# A helical minibinder against LexA repressor

A phenylalanine, its aromatic ring set on a strand beside a pair of leucines, marks the site examined here. It belongs to the target, LexA repressor from Pseudomonadota, which regulates the bacterial response to DNA damage.

Target sequence: MLTALERKILNFIGEYLRENGGRSPTLSEIGEGCGVKSVGTIHRYIASIEDKGFLEKARSGWRTLLAPNELPFKGIIAAGKPIEAVEQNESIDLSALLVQPDCFLLKIEGDSMIDSGILDGDLVVIKPAQTASNGQIVVALVDSENASLKEFEKIDNGRRIKLIPHNKRMKAQIYDAGRVEIQGILSSVIRTY

Starting binder, 63 residues in three helices: GDRERERLIARALSLGRRAKDPDIRRALYNLAFRLTEAGGDEDEVAAAARTLERLARQFREEQ

Computed backbone of the complex, before any changes:
């Protein structure tokens, strides 16, 4: 259906739109990005991609149906009940859901948060922050050496910080507040199989 | 109206379930989502109808 070059062009447009706030590339920019010197050739490929239904003209450029990081939202499945998936006719933009400005990703090693369903090998999306509210799960750096993911609690009128694992077999640790640097707050957990 | 939009959504999802090419499948599912976002916007529904016709042709050409 799409040729290899058509797919390359479509992917370039999609990535450009994402990286440039919805602004479309020029035909010359597409040519440079895809290794095609002739603007006339690019114009023909775009017309072909449009005719196939993967690209549409918009008021100021193009929009694509193959935007990266979007998945259809097909419904809800309840635990213990095989409820048929209810189509909600929605898509989820994974970039918008998982990635905020300045977020960063960490890989979890160990089981200190296992009772909150965060497992060894999981990826966590962290929103940078220097402070946290009680009950939030944070990345905390203790003594500028040891980073860990724990529930945050200020105690002793904010003079000390309690870092609480979500694991029945582990105990909370309490530090003077000056020893603890908050790196960020847990936003999302990603696990693949 | 709403009936046409819902009919187009149902068709896009039906073709998407049966599409062999991952690109055609993704485009059909994303078109269905665009239609749910369109509401009563007649221009968006008309554009989606034209795009669905083109994607349906691609679907049929898969064999």
């Amino acid at each position: 259906m799409l040729t290899a070059l058509e797919r390359k062009i479509l992917n370039f447009i999609g990535e450009y739109l994402r990286e440039n706030g919805g602004r479309s590339p020029t035909l010359s920019e597409i040519g440079e990005g895809c290794g095609v010197k002739s603007v006339g050739t690019i114009h023909r490929y775009i017309a072909s991609i449009e005719d196939k239904g993967f690209l549409e003209k918009a008021r100021s450029g193009w929009r694509t149906l193959l935007a990266p990081n979007e998945l259809p939202f097909k419904g809800i499945i309840a635990a213990g009940k095989p409820i048929e998936a209810v189509e909600q006719n929605e898509s989820i933009d994974l970039s918008a859901l998982l990635v905020q400005p300045d977020c960063f990703l960490l890989k979890i090693e160990g089981d200190s948060m296992i009772d909150s369903g965060i497992l060894d090998g999981d990826l966590v999306v962290i929103k940078p922050a220097q402070t946290a509210s009680n009950g939030q799960i944070v990345v905390a750096l203790v003594d500028s050496e040891n980073a860990s993911l724990k529930e945050f609690e200020k105690i002793d009128n904010g003079r000390r910080i309690k870092l609480i694992p979500h694991n029945k077999r582990m105990k909370a640790q309490i530090y003077d507040a000056g020893r603890v640097e908050i790196q960020g707050i847990l936003s999302s957990v990603i696990r693949t199989y | 109206g709403d009936r046409e939009r819902e009919r187009l959504i149902a068709r896009a999802l039906s073709l998407g379930r049966r599409a062999k090419d991952p690109d055609i499948r993704r485009a059909l599912y994303n078109l269905a989502f665009r239609l749910t976002e369109a509401g009563g916007d007649e221009d968006e529904v008309a554009a989606a109808a034209r795009t669905l016709e083109r994607l349906a042709r691609q679907f049929r050409e898969e064999q």

All structures and outcomes here come from computation, not experiment. Each trial mutates the current lead, the best binder so far, and is compared with it.

## Trial 1: S14R + R17Q + R54K

Binder S14 and R17 sit on helix 1, and R54 on helix 3. Their contacts are unknown because the starting binder has no reliable placement. Predicted binding improves with these mutations, and the variant becomes the current lead.

R14 forms a salt bridge with target E181 and lies against L141 and S144. Q17 hydrogen-bonds to target Q183 and the backbone of A129, I182 and Q183, while K54 bonds to the backbone of target E50. Charge pairing and an amide suited to exposed backbone plausibly settle the pose, though no mutation is isolated.

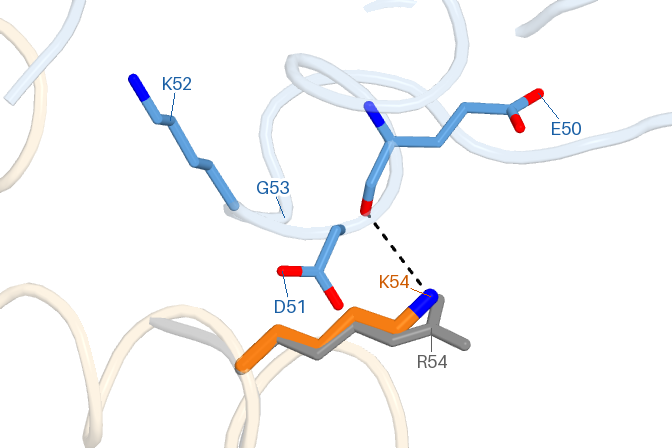
R54K near target E50, D51, K52 and G53, with the old binder overlaid on the new pose: old side chain gray, new one orange, target residues blue. Throughout, dashed lines are the polar contacts of just the one model drawn; the text goes by what most predictions agree on, which may be fewer bonds.

## Trial 2: Y29L

Binder Y29, on helix 2, rests against target F104 and P128. The variant's predicted affinity comes out behind the current lead's, so tyrosine stays.

The model no longer settles on a pose. Leucine is hydrophobic but probably cannot replace a broad, flat ring against phenylalanine and proline.

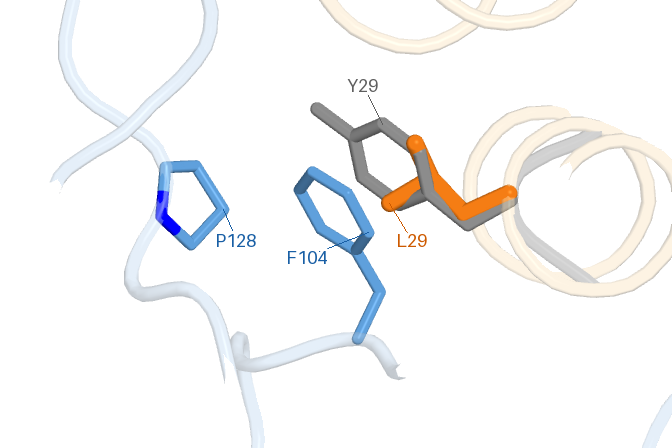
Y29L beside target F104 and P128, overlaid on the earlier pose.

## Trial 3: A47Q

Binder A47, on helix 3, only grazes target E56. In predicted standing, the variant roughly matches the current lead and is not kept.

Q47 leans on target E56 and hydrogen-bonds to R63 and the K57 backbone, while binder L31 gains contact with target L65. The cost of ordering and desolvating glutamine may offset these additions.

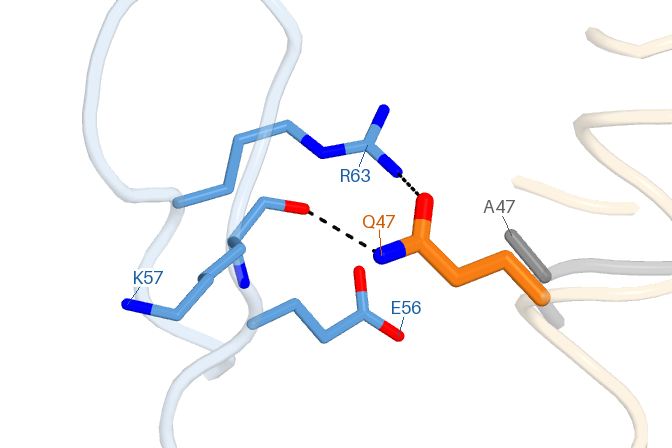
A47Q with target E56, K57 and R63.

## Trial 4: A32G

Binder A32, on helix 2, makes faint contact with target L106. Glycine is predicted to make the design bind worse, so alanine remains.

No dependable pose emerges. So small a contact hardly explains this, and glycine may instead loosen the helix.

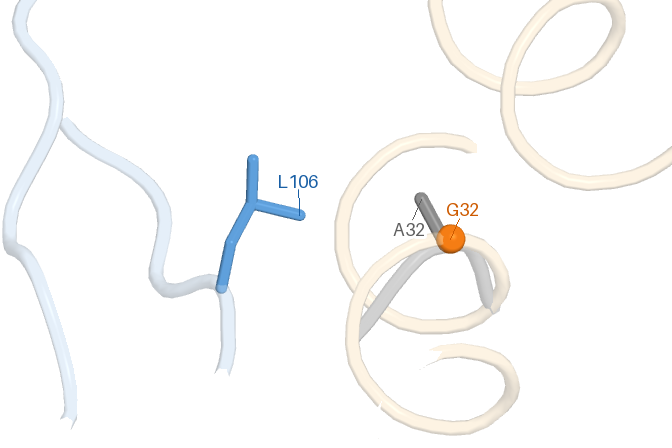
A32G near target L106, overlaid on the earlier pose.

## Trial 5: Q17K + T36S

Binder Q17 holds its hydrogen bonds around target Q183. T36, on helix 2, sits against target L106 and K107 and bonds to the K107 backbone. Once both mutations are introduced, the modelled interaction weakens, and the current lead stands.

The placement becomes uncertain. Lysine cannot accept hydrogen bonds as glutamine does, and serine lacks threonine's methyl group. Either could be responsible.

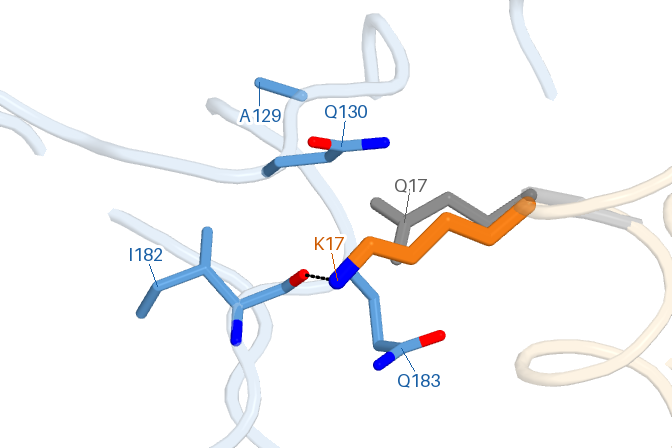
Q17K among target A129, Q130, I182 and Q183.

## Trial 6: R14K + A32L + K54I + Q58V

Binder R14 pairs with target E181, and A32 brushes L106. On helix 3, binder K54 and Q58 hydrogen-bond to the backbone of target E50 and M1, respectively. The binder bearing these mutations is predicted to underperform the current lead by a wide margin and is dropped.

It has no reliable pose. Isoleucine and valine lack polar side chains, lysine offers less bonding surface than arginine, and leucine may crowd position 32. These possibilities cannot be separated.

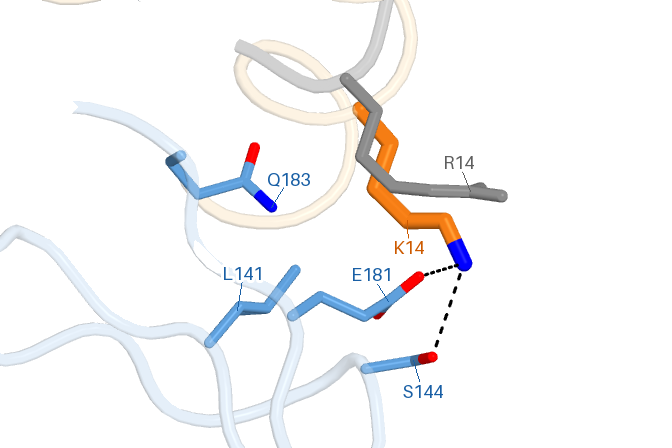
R14K with target L141, S144, E181 and Q183.

## Trial 7: I9E + D23E + R34Q

Binder I9, on helix 1, skims target A147. On helix 2, D23 forms a salt bridge with target R7 beside L2, F54 and L66, while R34 pairs with target E56 but lies near the like-charged R63. Predicted binding deteriorates sharply, and none of the mutations is kept.

The model cannot place this variant with confidence. A longer acid at 23 may fit poorly, a charge at 9 may disturb packing, or the E56 salt bridge may be missed.

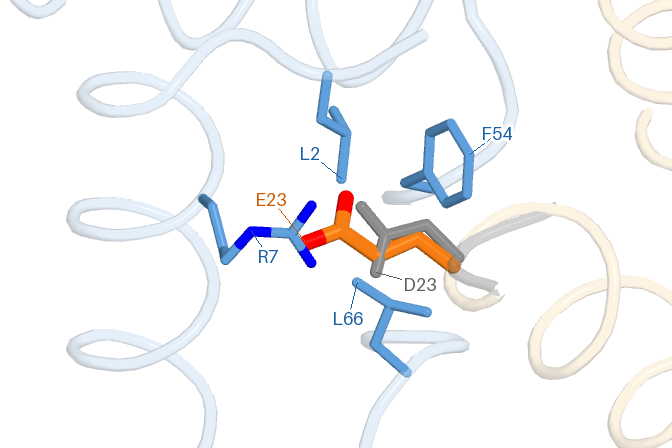
D23E near target L2, R7, F54 and L66, overlaid on the earlier pose.

## Trial 8: R34L + A47Q

Binder R34 still lies between attraction to target E56 and repulsion from R63, and A47 just reaches E56. The variant's computed affinity comes out ahead, making it the current lead.

L34 rests on target R63, and Q47 meets E56 and bonds to the K57 backbone. Binder L31 gains contact with target L65, and binder D41 pairs with target R59. Since A47Q alone is neutral, R34L appears to make the difference, alone or with Q47. Leucine probably removes repulsion while covering the arginine's aliphatic stem. Glutamine also removes that charge in trial 7, but accompanying mutations obscure its effect.

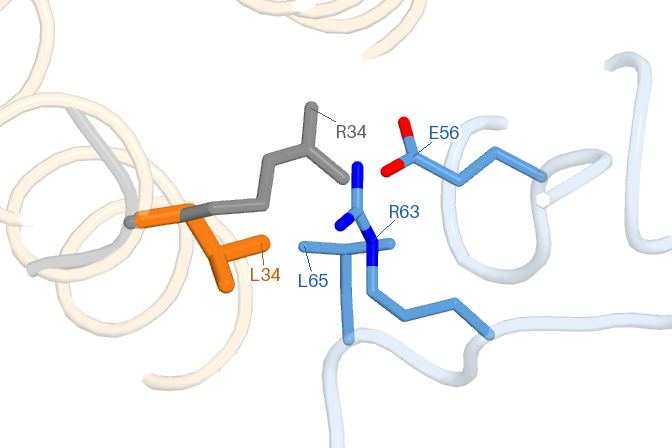
R34L with target E56, R63 and L65.

## Trial 9: E6Q

Binder E6, on helix 1, lightly touches target E145 and N146. Set against the current lead, the variant is predicted to outperform it and is carried forward.

Q6 makes only glancing contacts with target E109, E145, N146 and A147, and the salt bridge from binder D41 to target R59 disappears. The gain likely comes from removing a negative charge near target glutamates.

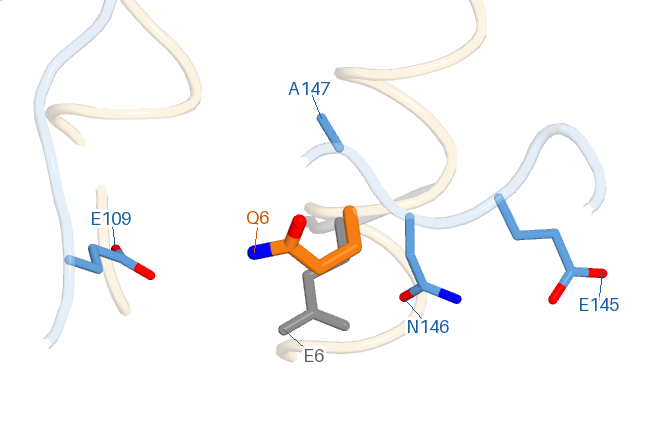
E6Q near target E109, E145, N146 and A147.

## Trial 10: R57L

Binder R57, on helix 3, forms a salt bridge with target D51 and bonds to its backbone. With leucine, the design is expected to bind about the same, so the current lead keeps arginine.

L57 has no lasting target contact. The salt bridge seems to be worth little, perhaps because water competes for it.

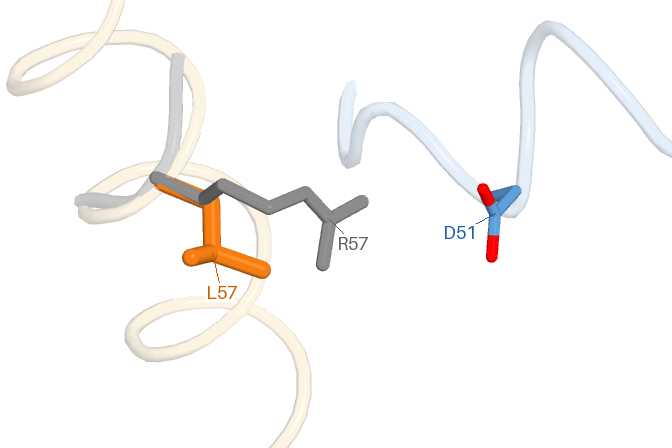
R57L beside target D51.

## Trial 11: A10Y + Q17S + A27N

Binder A10, on helix 1, fits against target L141 and E145. Q17 bonds to the backbone around target Q183, and A27, on helix 2, meets target F54 and L65. Once these mutations are introduced, the predicted interaction weakens greatly, and the set is discarded.

No trustworthy pose remains. Tyrosine may be too bulky, serine too short to reach the backbone, or asparagine too polar for its hydrophobic neighbours.

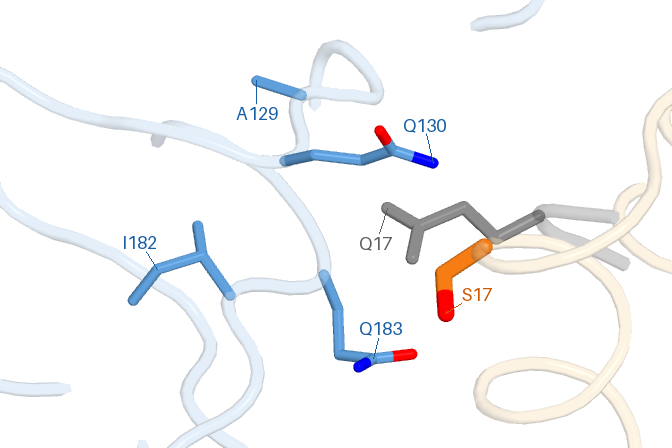
Q17S among target A129, Q130, I182 and Q183.

## Trial 12: L13V

Binder L13, on helix 1, nestles against target F104 and Q183. The binder bearing valine falls far behind the current lead in the prediction, so leucine stays.

This single mutation leaves the pose unresolved. Valine is shorter and less comfortable in a helix, suggesting that hydrophobicity without leucine's reach and shape is insufficient.

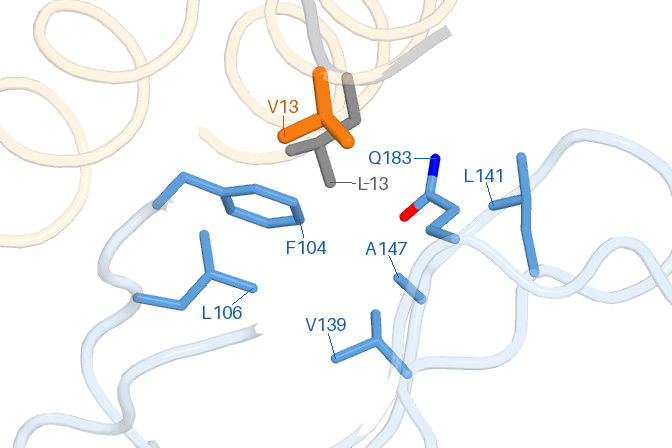
L13V with target F104, L106, V139, L141, A147 and Q183.

## Trial 13: L13N + D23N + F33Y

Binder L13 contacts target F104 and Q183, and D23 pairs with target R7. F33, on helix 2, lies against target L105, L106 and L123. Modelled binding deteriorates severely, leaving the current lead in place.

The variant lacks a convincing pose. The mutations make position 13 polar, remove the charge facing target R7 and add a hydroxyl among leucines. Each is a plausible cost.

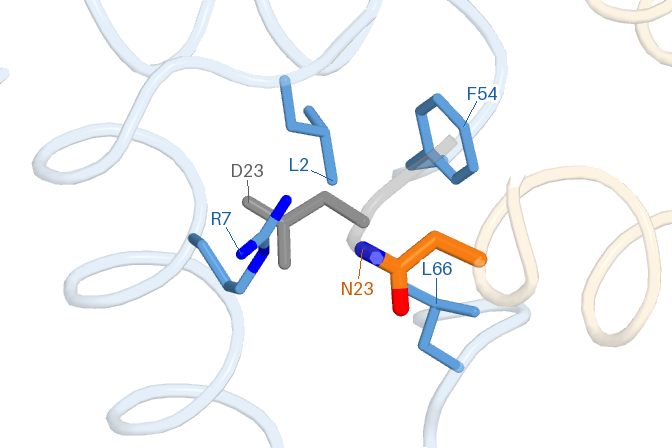
D23N near target L2, R7, F54 and L66.

## Trial 14: R7K + L31V + A48S + R60E

Binder R7, on helix 1, grazes target E145, and L31, on helix 2, rests on target L65. A48 and R60, on helix 3, have no persistent target contact. The variant's predicted affinity comes out ahead, and it becomes the current lead.

Binder K7 and V31 touch the same partners lightly, while S48 and E60 remain out of contact. The contacts do not explain the gain.

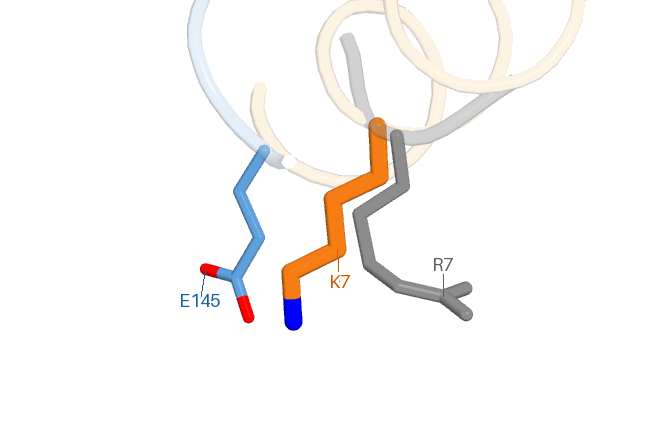
Binder R7K beside target E145.

## Trial 15: D2Q + L15Q + E62D

Binder D2, on helix 1, sits near the like-charged target E109. Neither L15, on that helix, nor E62, on helix 3, holds a target contact. In predicted standing, this set outperforms the current lead and is kept.

Q2 brushes target E109, D62 brushes target M1, and Q15 stays clear. Relief of repulsion would echo E6Q, though D2Q is not tested alone.

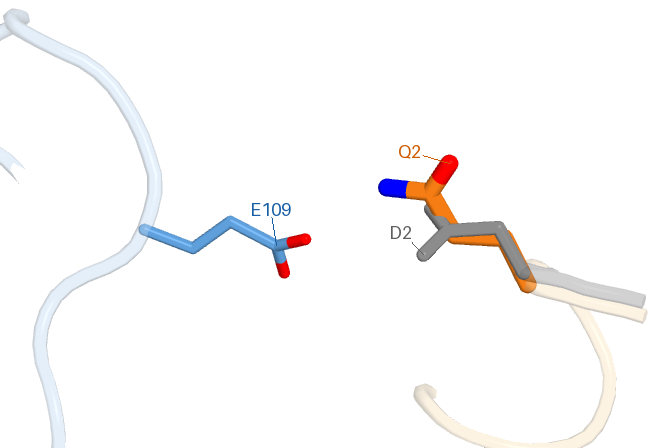
D2Q beside target E109.

## What the target wants from a binder

The best design combines the mutations of trials 1, 8, 9, 14 and 15. It has a confident modelled interface and is predicted to bind far better than the start.

Final binder: GQRERQKLIARALRQGQRAKDPDIRRALYNVAFLLTEAGGDEDEVAQSARTLEKLARQFEEDQ

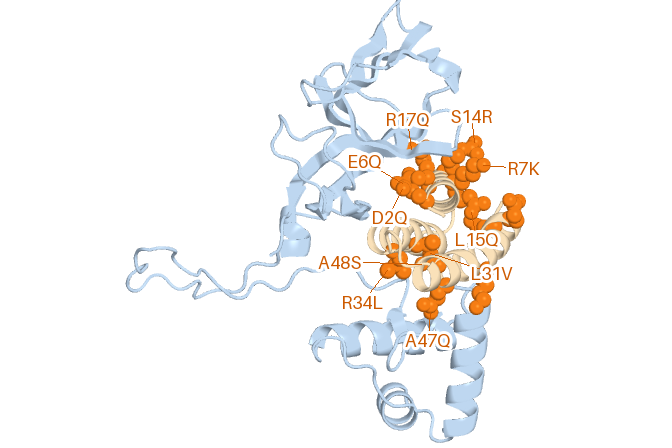
The final complex, target pale blue and binder pale orange, with side chains that differ from the start as orange spheres.

The predictions favor a closely fitted hydrophobic centre. Single mutations support binder L13 and aromatic Y29 against target F104, and alanine over glycine at 32. Contacts and combined mutations also suggest keeping F33 against the target's leucines, T36 beside L106 and K107, and small residues at binder positions 10 and 27.

Around this centre, the models favor binder R14 opposite target E181, D23 opposite target R7, and Q17 reaching the backbone around target Q183. Polar binder residues K54 and Q58 engage the backbone of target E50 and M1. Evidence for all of these comes from grouped mutations.

The predictions also favor avoiding like charges: neutral amides at binder positions 6 and probably 2 suit the area around target E109 and E145, and leucine at 34 suits target R63. Shortening L13 or removing the Y29 ring is predicted to be costly, whereas adding hydrogen bonds at 47 or losing the salt bridge at 57 changes little on its own.